# Point Mutations in a Nanobody Against a Plasmid Maintenance System Killer Protein

The target is the plasmid maintenance system killer protein from the Terrabacteria group.

Target sequence: MRFKDRDIEAFWLDSSRFIPRRVPPELRRSLFRKLQMLDAAEASGSLNDLRVPPSNRLERLSGDRAGCYSIRVNRQWRLCFLWTKHGIEGVELVDYH

Starting nanobody, numbered sequentially along the chain: EVQLVESGGGLVQTGGSLRLSCTASGSMSIFHVMGWYRQVPGTQYELVAGITLGGRASYEDSVKGRFTISRDNAKNTLYLQMNSLKPEDTGMYYCAGRRADGTSASWGQGTQVTVSS

This is the structural model for those sequences.
Amino acid sequence: MRFKDRDIEAFWLDSSRFIPRRVPPELRRSLFRKLQMLDAAEASGSLNDLRVPPSNRLERLSGDRAGCYSIRVNRQWRLCFLWTKHGIEGVELVDYH
Amino acid sequence: EVQLVESGGGLVQTGGSLRLSCTASGSMSIFHVMGWYRQVPGTQYELVAGITLGGRASYEDSVKGRFTISRDNAKNTLYLQMNSLKPEDTGMYYCAGRRADGTSASWGQGTQVTVSS
Repeated sequence: MRFKDRDIEAFWLDSSRFIPRRVPPELRRSLFRKLQMLDAAEASGSLNDLRVPPSNRLERLSGDRAGCYSIRVNRQWRLCFLWTKHGIEGVELVDYH
Repeated sequence: EVQLVESGGGLVQTGGSLRLSCTASGSMSIFHVMGWYRQVPGTQYELVAGITLGGRASYEDSVKGRFTISRDNAKNTLYLQMNSLKPEDTGMYYCAGRRADGTSASWGQGTQVTVSS
């Protein structure tokens, strides 16, 4: 998968050494598990795999992010991405409050 | 433990080229994600380029079009071709690889790249 956010890409490569400043330490495991779910869905070629667990709350976005999808990391943070024929692109961590 | 060893660093003039190599002591296929990091004096580590097991590459904006990452799983070697080098590219370059089931990467010892004006 390809990233929009460089700090999240570095975290994906090594989550013990590179922690994005904007991500509270208590969320680092959850964020990494959600990135693993994106990676697995890309490998299987099935966007619908992301509907499990239901807490992901897979959504197609509208407005200024129309055409993107999101899964929740928690109540505040989401991972946004594009689902393309070439895989997951533009992975971005977004603060929804 | 699979160890990573970098080579190919050195002193080069502005506009020059270097090819960095990173050789794994065992099968590099265990690394789902690999990358090159650099530390420029006085800064944090910066991810320069990343590559997946399937060969999908990504680049820092400041190196895009000048640097090329590639991996040869059969030779257990990761490469960074660096062209049109600038003094700002000076730093210690590290190879890193993360297994699919791991959360932290294996790191090499680094190779120095110095770009003179």

Every structure and every change in binding described here is computed by a model that judges predicted interfaces; none of it is measured.

## Tyr59Pro

The starting design serves as the first running best. Residue 59 of the binder lies in CDR2, where the backbone of Tyr59 hydrogen-bonds to Arg6 of the target. The mutation replaces this large, polar aromatic residue with proline, which is smaller and nonpolar.

Tyr59Pro is logged, and the predicted affinity for the target worsens. The starting design remains the running best.

The model does not settle on a reliable placement for Pro59, so its new contacts cannot be read. A plausible reason for the loss is that proline's nonpolar ring has little to offer a charged residue such as Arg6.

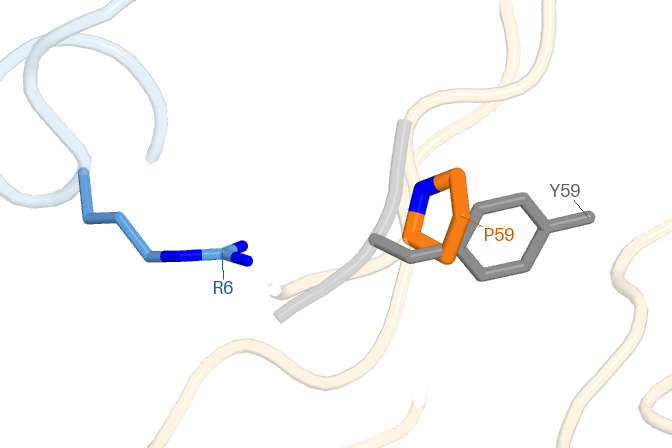
Tyr59Pro laid onto the earlier design's pose, with the old side chain in gray, the new one in orange and the target's Arg6 in blue. Each close-up shows one of several predicted models, with close polar atoms joined by dashes; the text goes by what most predictions agree on, which may be fewer bonds.

## Ser104Asn

Ser104 sits in CDR3 of the binder, in slight contact with Asp14 and Ser16 of the target. The mutation to asparagine keeps the side chain polar but makes it larger.

Seemingly, the Ser104Asn mutant's affinity for the target is far lower than that of the running best, by the model's prediction. The mutation is not carried forward.

Asn104 has no dependable modelled position, so there are no new contacts to compare. Since polarity is retained, the added size is the likelier problem, though this is only an inference.

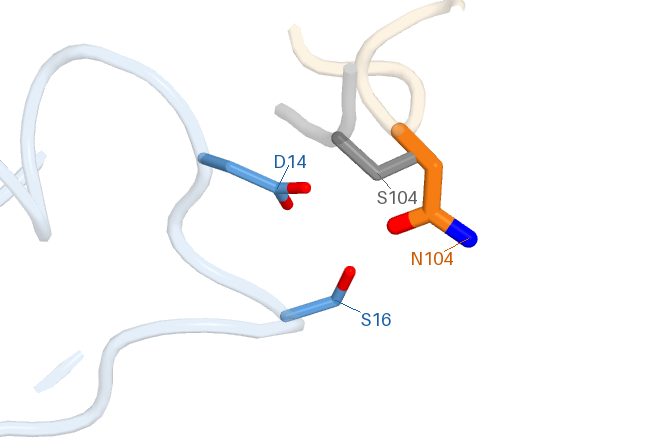
Ser104Asn, with Asp14 and Ser16 of the target.

## Ala100Lys

Ala100 is also in CDR3, at the margin of the interface, where it just reaches the target's Gln36. The mutation exchanges a small nonpolar side chain for a long, positively charged one.

Predicted engagement of the target by the Ala100Lys mutant intensifies, a plain gain. The mutant becomes the running best, and Lys100 is carried into everything that follows.

Lys100 itself still makes only marginal contact with Gln36. The one listed addition is elsewhere: the backbone of the binder's Leu47, a framework residue, now hydrogen-bonds to Arg6 of the target. These contacts do not explain how lysine produces the gain.

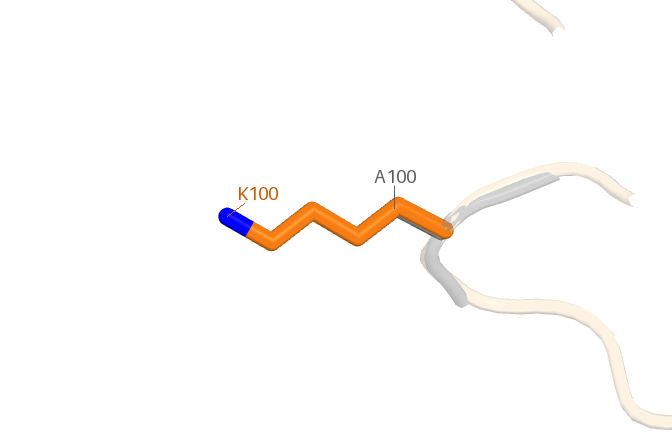
Ala100Lys in CDR3, with no target residue close enough to be drawn.

## Gly50Ala

Gly50 belongs to CDR2 and has no lasting contact with the target in the running best. The mutation to alanine adds a single methyl group.

In the Gly50Ala mutant, the interaction with the target is preserved, with a predicted strength about the same as before. Without a gain, the mutation is left out and Gly50 stays.

Ala50 now grazes Glu9 of the target. A small nonpolar group probably gains little from a charged neighbor, which would fit the flat result.

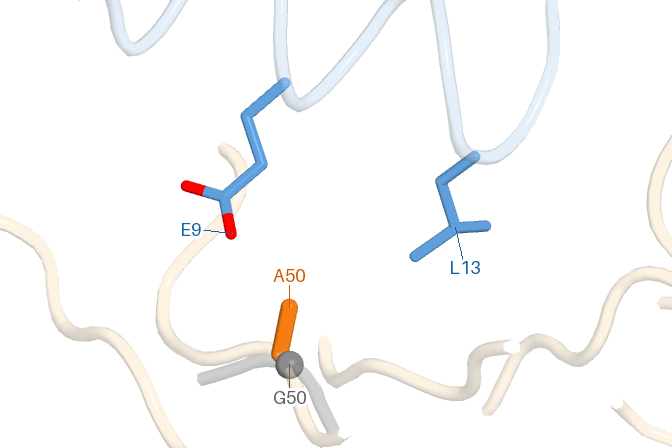
Gly50Ala, with Glu9 and Leu13 of the target.

## Tyr59Asn

This mutation returns to CDR2 position 59. In the running best, Tyr59 makes only light contact with the target's Arg6. Asparagine is smaller than tyrosine, not aromatic, and ends in a polar amide.

The binder with Tyr59Asn is predicted to be a stronger hit than the running best, by a plain margin. It takes over as the running best, now holding Lys100 and Asn59.

Asn59 lies firmly against Arg6. The likely reason for the gain is that a compact polar side chain suits these charged surroundings better than a bulky aromatic ring.

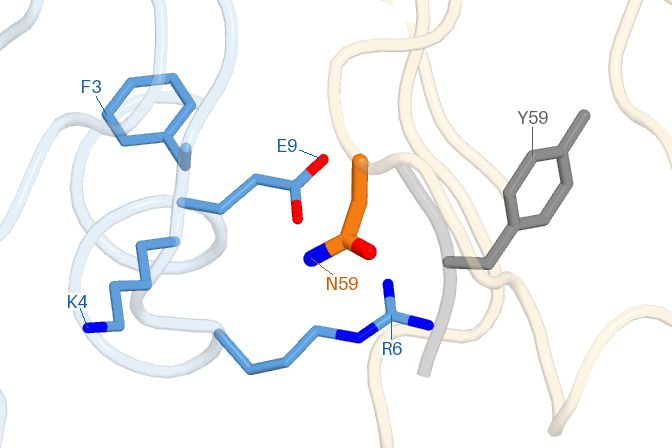
Tyr59Asn, with the old binder laid onto the new pose and Phe3, Lys4, Arg6 and Glu9 of the target.

## Arg56Met

Arg56, in CDR2, is among the busiest residues of the interface. Its side chain rests against Arg2 of the target despite their like charges, hydrogen-bonds to the backbone of His86, and forms a salt bridge with Glu89. Methionine is also long, but it is uncharged.

Arg56Met is logged, and the predicted affinity for the target worsens. Arg56 is retained in the running best.

Met56 keeps the contact with Arg2 but neither the hydrogen bond to His86 nor the salt bridge with Glu89. The loss is most simply read as the cost of removing the positive charge that pairs with Glu89.

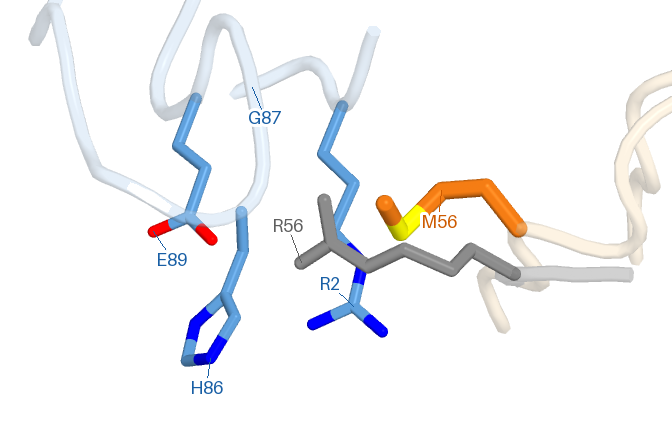
Arg56Met, with Arg2, His86, Gly87 and Glu89 of the target.

## Gly50Ala in the Presence of Asn59

The same CDR2 glycine is mutated again, now in a binder that carries Asn59 as well as Lys100. Here Gly50 lies at the edge of contact with the target's Glu9.

Seemingly, the Gly50Ala mutant's predicted affinity for the target is lower than that of the running best. Gly50 stays.

Ala50 touches Glu9 as lightly as glycine does. Elsewhere the model even adds contacts: the side chain of the binder's Arg56 hydrogen-bonds to the backbone of the target's Ile88, and the binder's Glu60 lies against Arg6. The contacts therefore do not account for the loss.

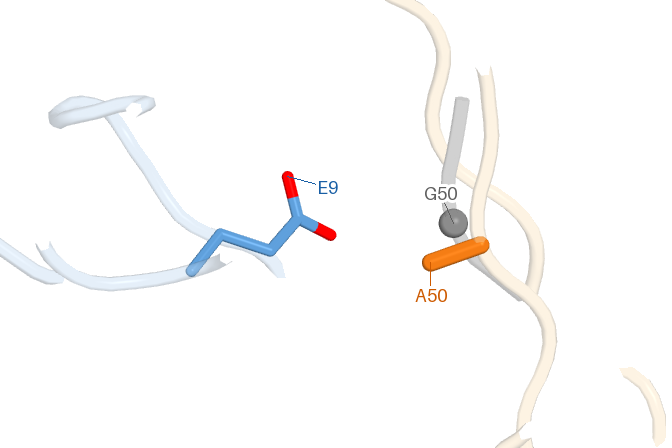
Gly50Ala in the binder carrying Asn59, with Glu9 of the target.

## Arg56Gly

Position 56 is tested again, this time with a residue that has no side chain to speak of. Arg56 still holds its place against Arg2, its hydrogen bond to the backbone of His86, and its salt bridge with Glu89.

Predicted engagement of the target by the Arg56Gly mutant wanes sharply. The running best is unchanged and keeps Arg56.

Gly56 has no stable contact with the target, and the binder's Arg98, in CDR3, no longer rests against Trp12. The larger loss than with methionine fits a simple inference: methionine gives up the charge, whereas glycine gives up both charge and bulk.

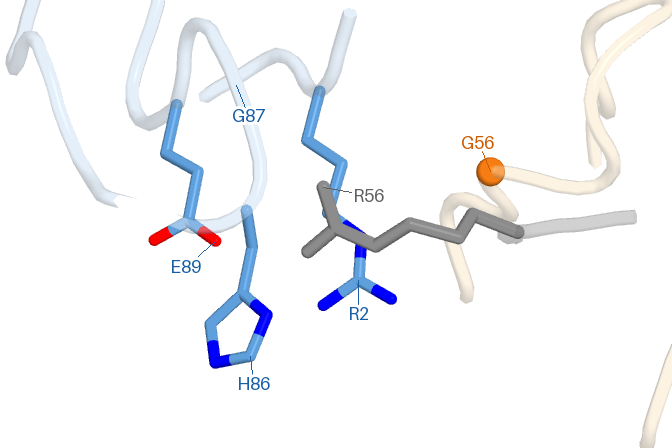
Arg56Gly, with Arg2, His86, Gly87 and Glu89 of the target.

## Gly102Met

Gly102 is in CDR3 and only skims Phe32 of the target. The mutation puts a long, flexible, nonpolar side chain where there was none.

In the Gly102Met mutant, the interaction with the target is strengthened, a plain improvement by prediction. The mutant becomes the running best, with Met102 joining Lys100 and Asn59.

Met102 still makes no more than slight contact with Phe32. The listed gains belong to its neighbors in the loop: the side chain of Asp101 hydrogen-bonds to the target's Gln36, and the backbone of Thr103 bonds to that of Ser16. The benefit may thus be indirect, although the contacts do not show how.

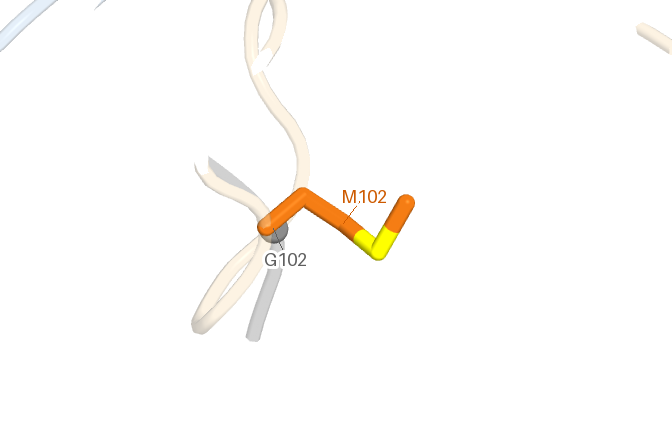
Gly102Met in CDR3, with no target residue close enough to be drawn.

## Asn59Tyr

This mutation restores the original tyrosine at position 59, now alongside Lys100 and Met102. In the running best, Asn59 hydrogen-bonds to the target's Glu9 and lies against it.

The binder with Asn59Tyr is predicted to be a weaker hit than the running best. Asn59 is kept.

Tyr59 has only a slight contact with Arg6, and the bond to Glu9 is gone. Three further hydrogen bonds disappear: from the backbone of Ala57 to Arg2, between the backbones of Ser58 and the target's Phe3, and from Asp101 to Gln36. As before, the large ring seems a poorer fit here than the small amide.

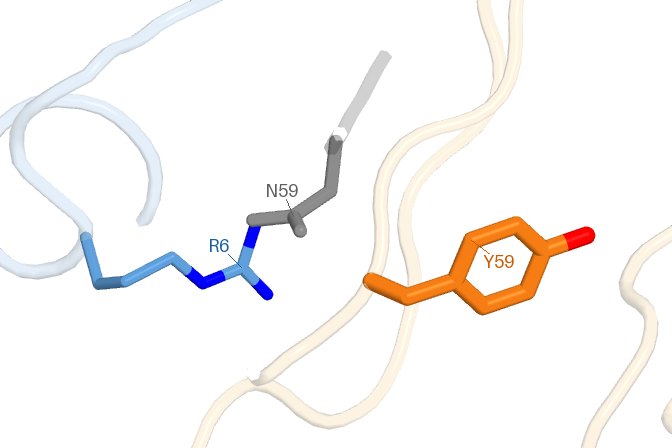
Asn59Tyr, with the old binder laid onto the new pose and Arg6 of the target.

## Asn59Phe

Phenylalanine keeps the aromatic ring of tyrosine but lacks its hydroxyl group. The residue it replaces, Asn59, again has its hydrogen bond and close contact with the target's Glu9.

Asn59Phe is logged, and the predicted affinity for the target worsens. The running best keeps Asn59.

Phe59 meets Arg6 only in passing and loses Glu9. The backbone bond between the binder's Ser58 and the target's Phe3 is also lost. Phenylalanine cannot replace the hydrogen bond to Glu9, which probably contributes to the result.

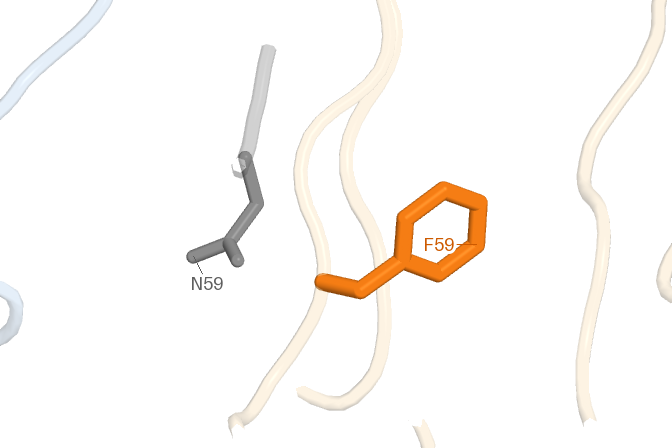
Asn59Phe, with the old binder laid onto the new pose and no target residue close enough to be drawn.

## Thr103Leu

Thr103, in CDR3, bonds through its backbone to Ser15 and Ser16 of the target and also rests against Phe32. Leucine is slightly larger than threonine and has no hydroxyl group.

Seemingly, the Thr103Leu mutant's predicted affinity for the target is about the same as that of the running best. The mutation is not adopted, and Thr103 stays.

Leu103 retains every one of these contacts, while the binder's Glu60 newly lies against Arg2. The likely reason for the small effect is that the hydrogen bonds come from the backbone, which both residues share.

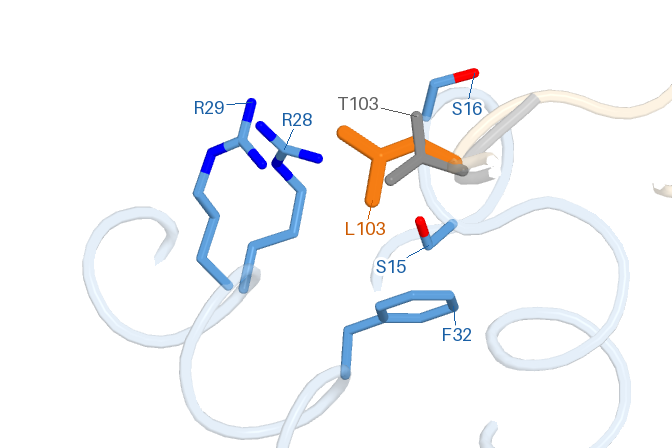
Thr103Leu, with Ser15, Ser16, Arg28, Arg29 and Phe32 of the target.

## Asn59Glu

Glutamate is close to asparagine in size but carries a negative charge. The residue at stake is once more Asn59 in CDR2, bonded to Glu9 of the target.

Predicted engagement of the target by the Asn59Glu mutant wanes, a plain loss. Asn59 remains in the running best.

Glu59 has only a glancing contact with Arg6 and none listed with Glu9. The backbone bond between Ser58 and Phe3 is lost, while the binder's Glu60 gains contact with Arg6. Repulsion between two negative charges, Glu59 and Glu9, is a reasonable explanation.

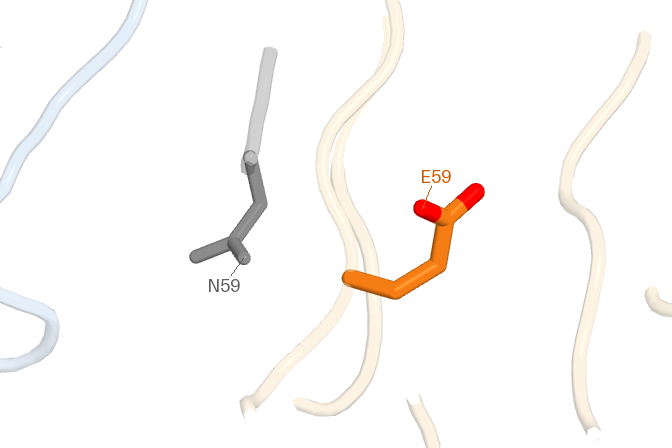
Asn59Glu, with the old binder laid onto the new pose and no target residue close enough to be drawn.

## Ala105Val

Ala105 lies near the end of CDR3, where its backbone hydrogen-bonds to the target's Asp14 and its small side chain sits against the same residue. Valine is also nonpolar, but bulkier.

In the Ala105Val mutant, the interaction with the target is greatly weakened, according to the prediction. Ala105 is retained.

The model gives no trustworthy placement for Val105, so the fate of the Asp14 contacts is unknown. Because the two residues differ mainly in size, crowding is the natural suspicion.

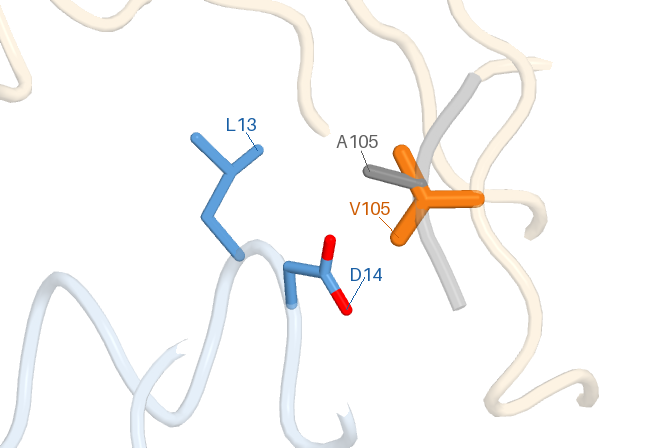
Ala105Val, with Leu13 and Asp14 of the target.

## Gly50Ala in the Presence of Met102

Gly50 is mutated to alanine once more, in the binder that holds Lys100, Asn59 and Met102. The glycine is again in faint contact with the target's Glu9.

The binder with Gly50Ala is predicted to be a weaker hit than the running best. Gly50 stays in place.

Ala50 has the same faint contact, but its surroundings lose three hydrogen bonds: Ala57 to Arg2, Ser58 to Phe3, and Asn59 to Glu9. Those losses fit the weaker prediction, though the contacts do not show how one methyl group causes them.

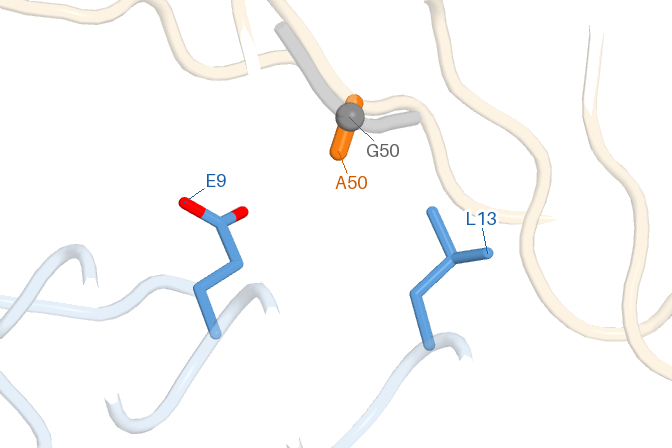
Gly50Ala in the binder carrying Met102, with Glu9 and Leu13 of the target.

## His32Phe

His32, in CDR1, hydrogen-bonds to Asp39 of the target and lies against it. Phenylalanine keeps an aromatic ring but is nonpolar.

His32Phe is logged, and the predicted affinity for the target worsens by a large margin. His32 is kept.

Phe32 of the binder still lies against Asp39, but the hydrogen bond is gone. The close approach of the binder's Arg56 to the target's Arg2 also disappears. A nonpolar ring beside a charged aspartate is probably a poor exchange for a polar one.

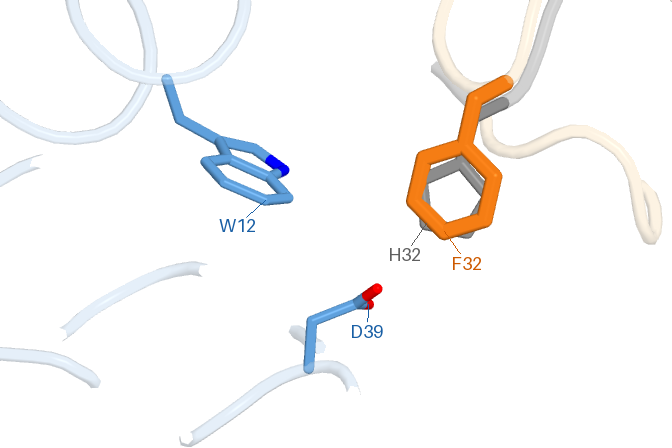
His32Phe, with Trp12 and Asp39 of the target.

## The Final Design: Tyr59Asn/Ala100Lys/Gly102Met

The overall best is the running best that holds Asn59, Lys100 and Met102. Its predicted binding is far better than that of the starting design, and its modelled interface is confident.

Final sequence: EVQLVESGGGLVQTGGSLRLSCTASGSMSIFHVMGWYRQVPGTQYELVAGITLGGRASNEDSVKGRFTISRDNAKNTLYLQMNSLKPEDTGMYYCAGRRKDMTSASWGQGTQVTVSS

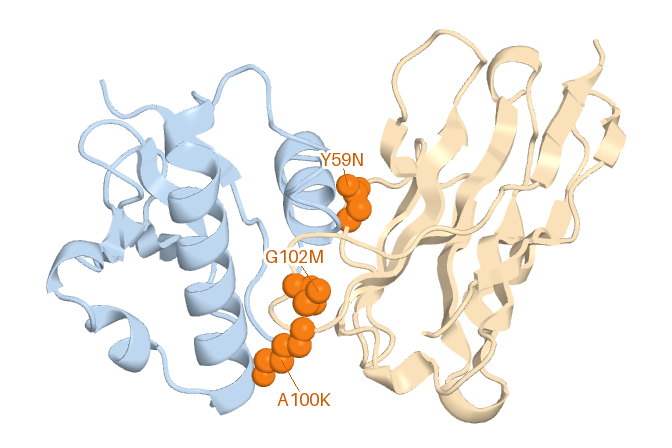
The whole final complex, with the target in pale blue, the binder in pale orange, and the side chains that differ from the start as orange spheres.

## What This Target Wants from a Binder

The predictions favor a compact, polar, uncharged side chain at position 59, beside the target's Glu9 and Arg6. Asparagine is preferred to tyrosine in two backgrounds, and to phenylalanine and glutamate in one. Proline is worse than tyrosine but is never compared with asparagine directly. Large aromatic rings and negative charge are best avoided here.

Position 56 calls for a long, positively charged side chain that can reach Glu89 and the backbone of His86. Position 32 favors a polar ring that can bond to Asp39, though phenylalanine is the only alternative tried.

In CDR3, the predictions favor keeping residues 104 and 105 small, on the evidence of one larger substitution at each. Position 103 works mainly through its backbone and tolerates leucine. Lysine at 100 and methionine at 102 are each favored in a single comparison, for reasons the contacts leave open. Glycine is the safer choice at 50: alanine is neutral at first, but unfavorable in both tests made with Asn59 present.

Arg98, Tyr37, Leu47 and Trp107 of the binder also make substantial modelled contacts. None of them is mutated, so their importance is expected rather than tested.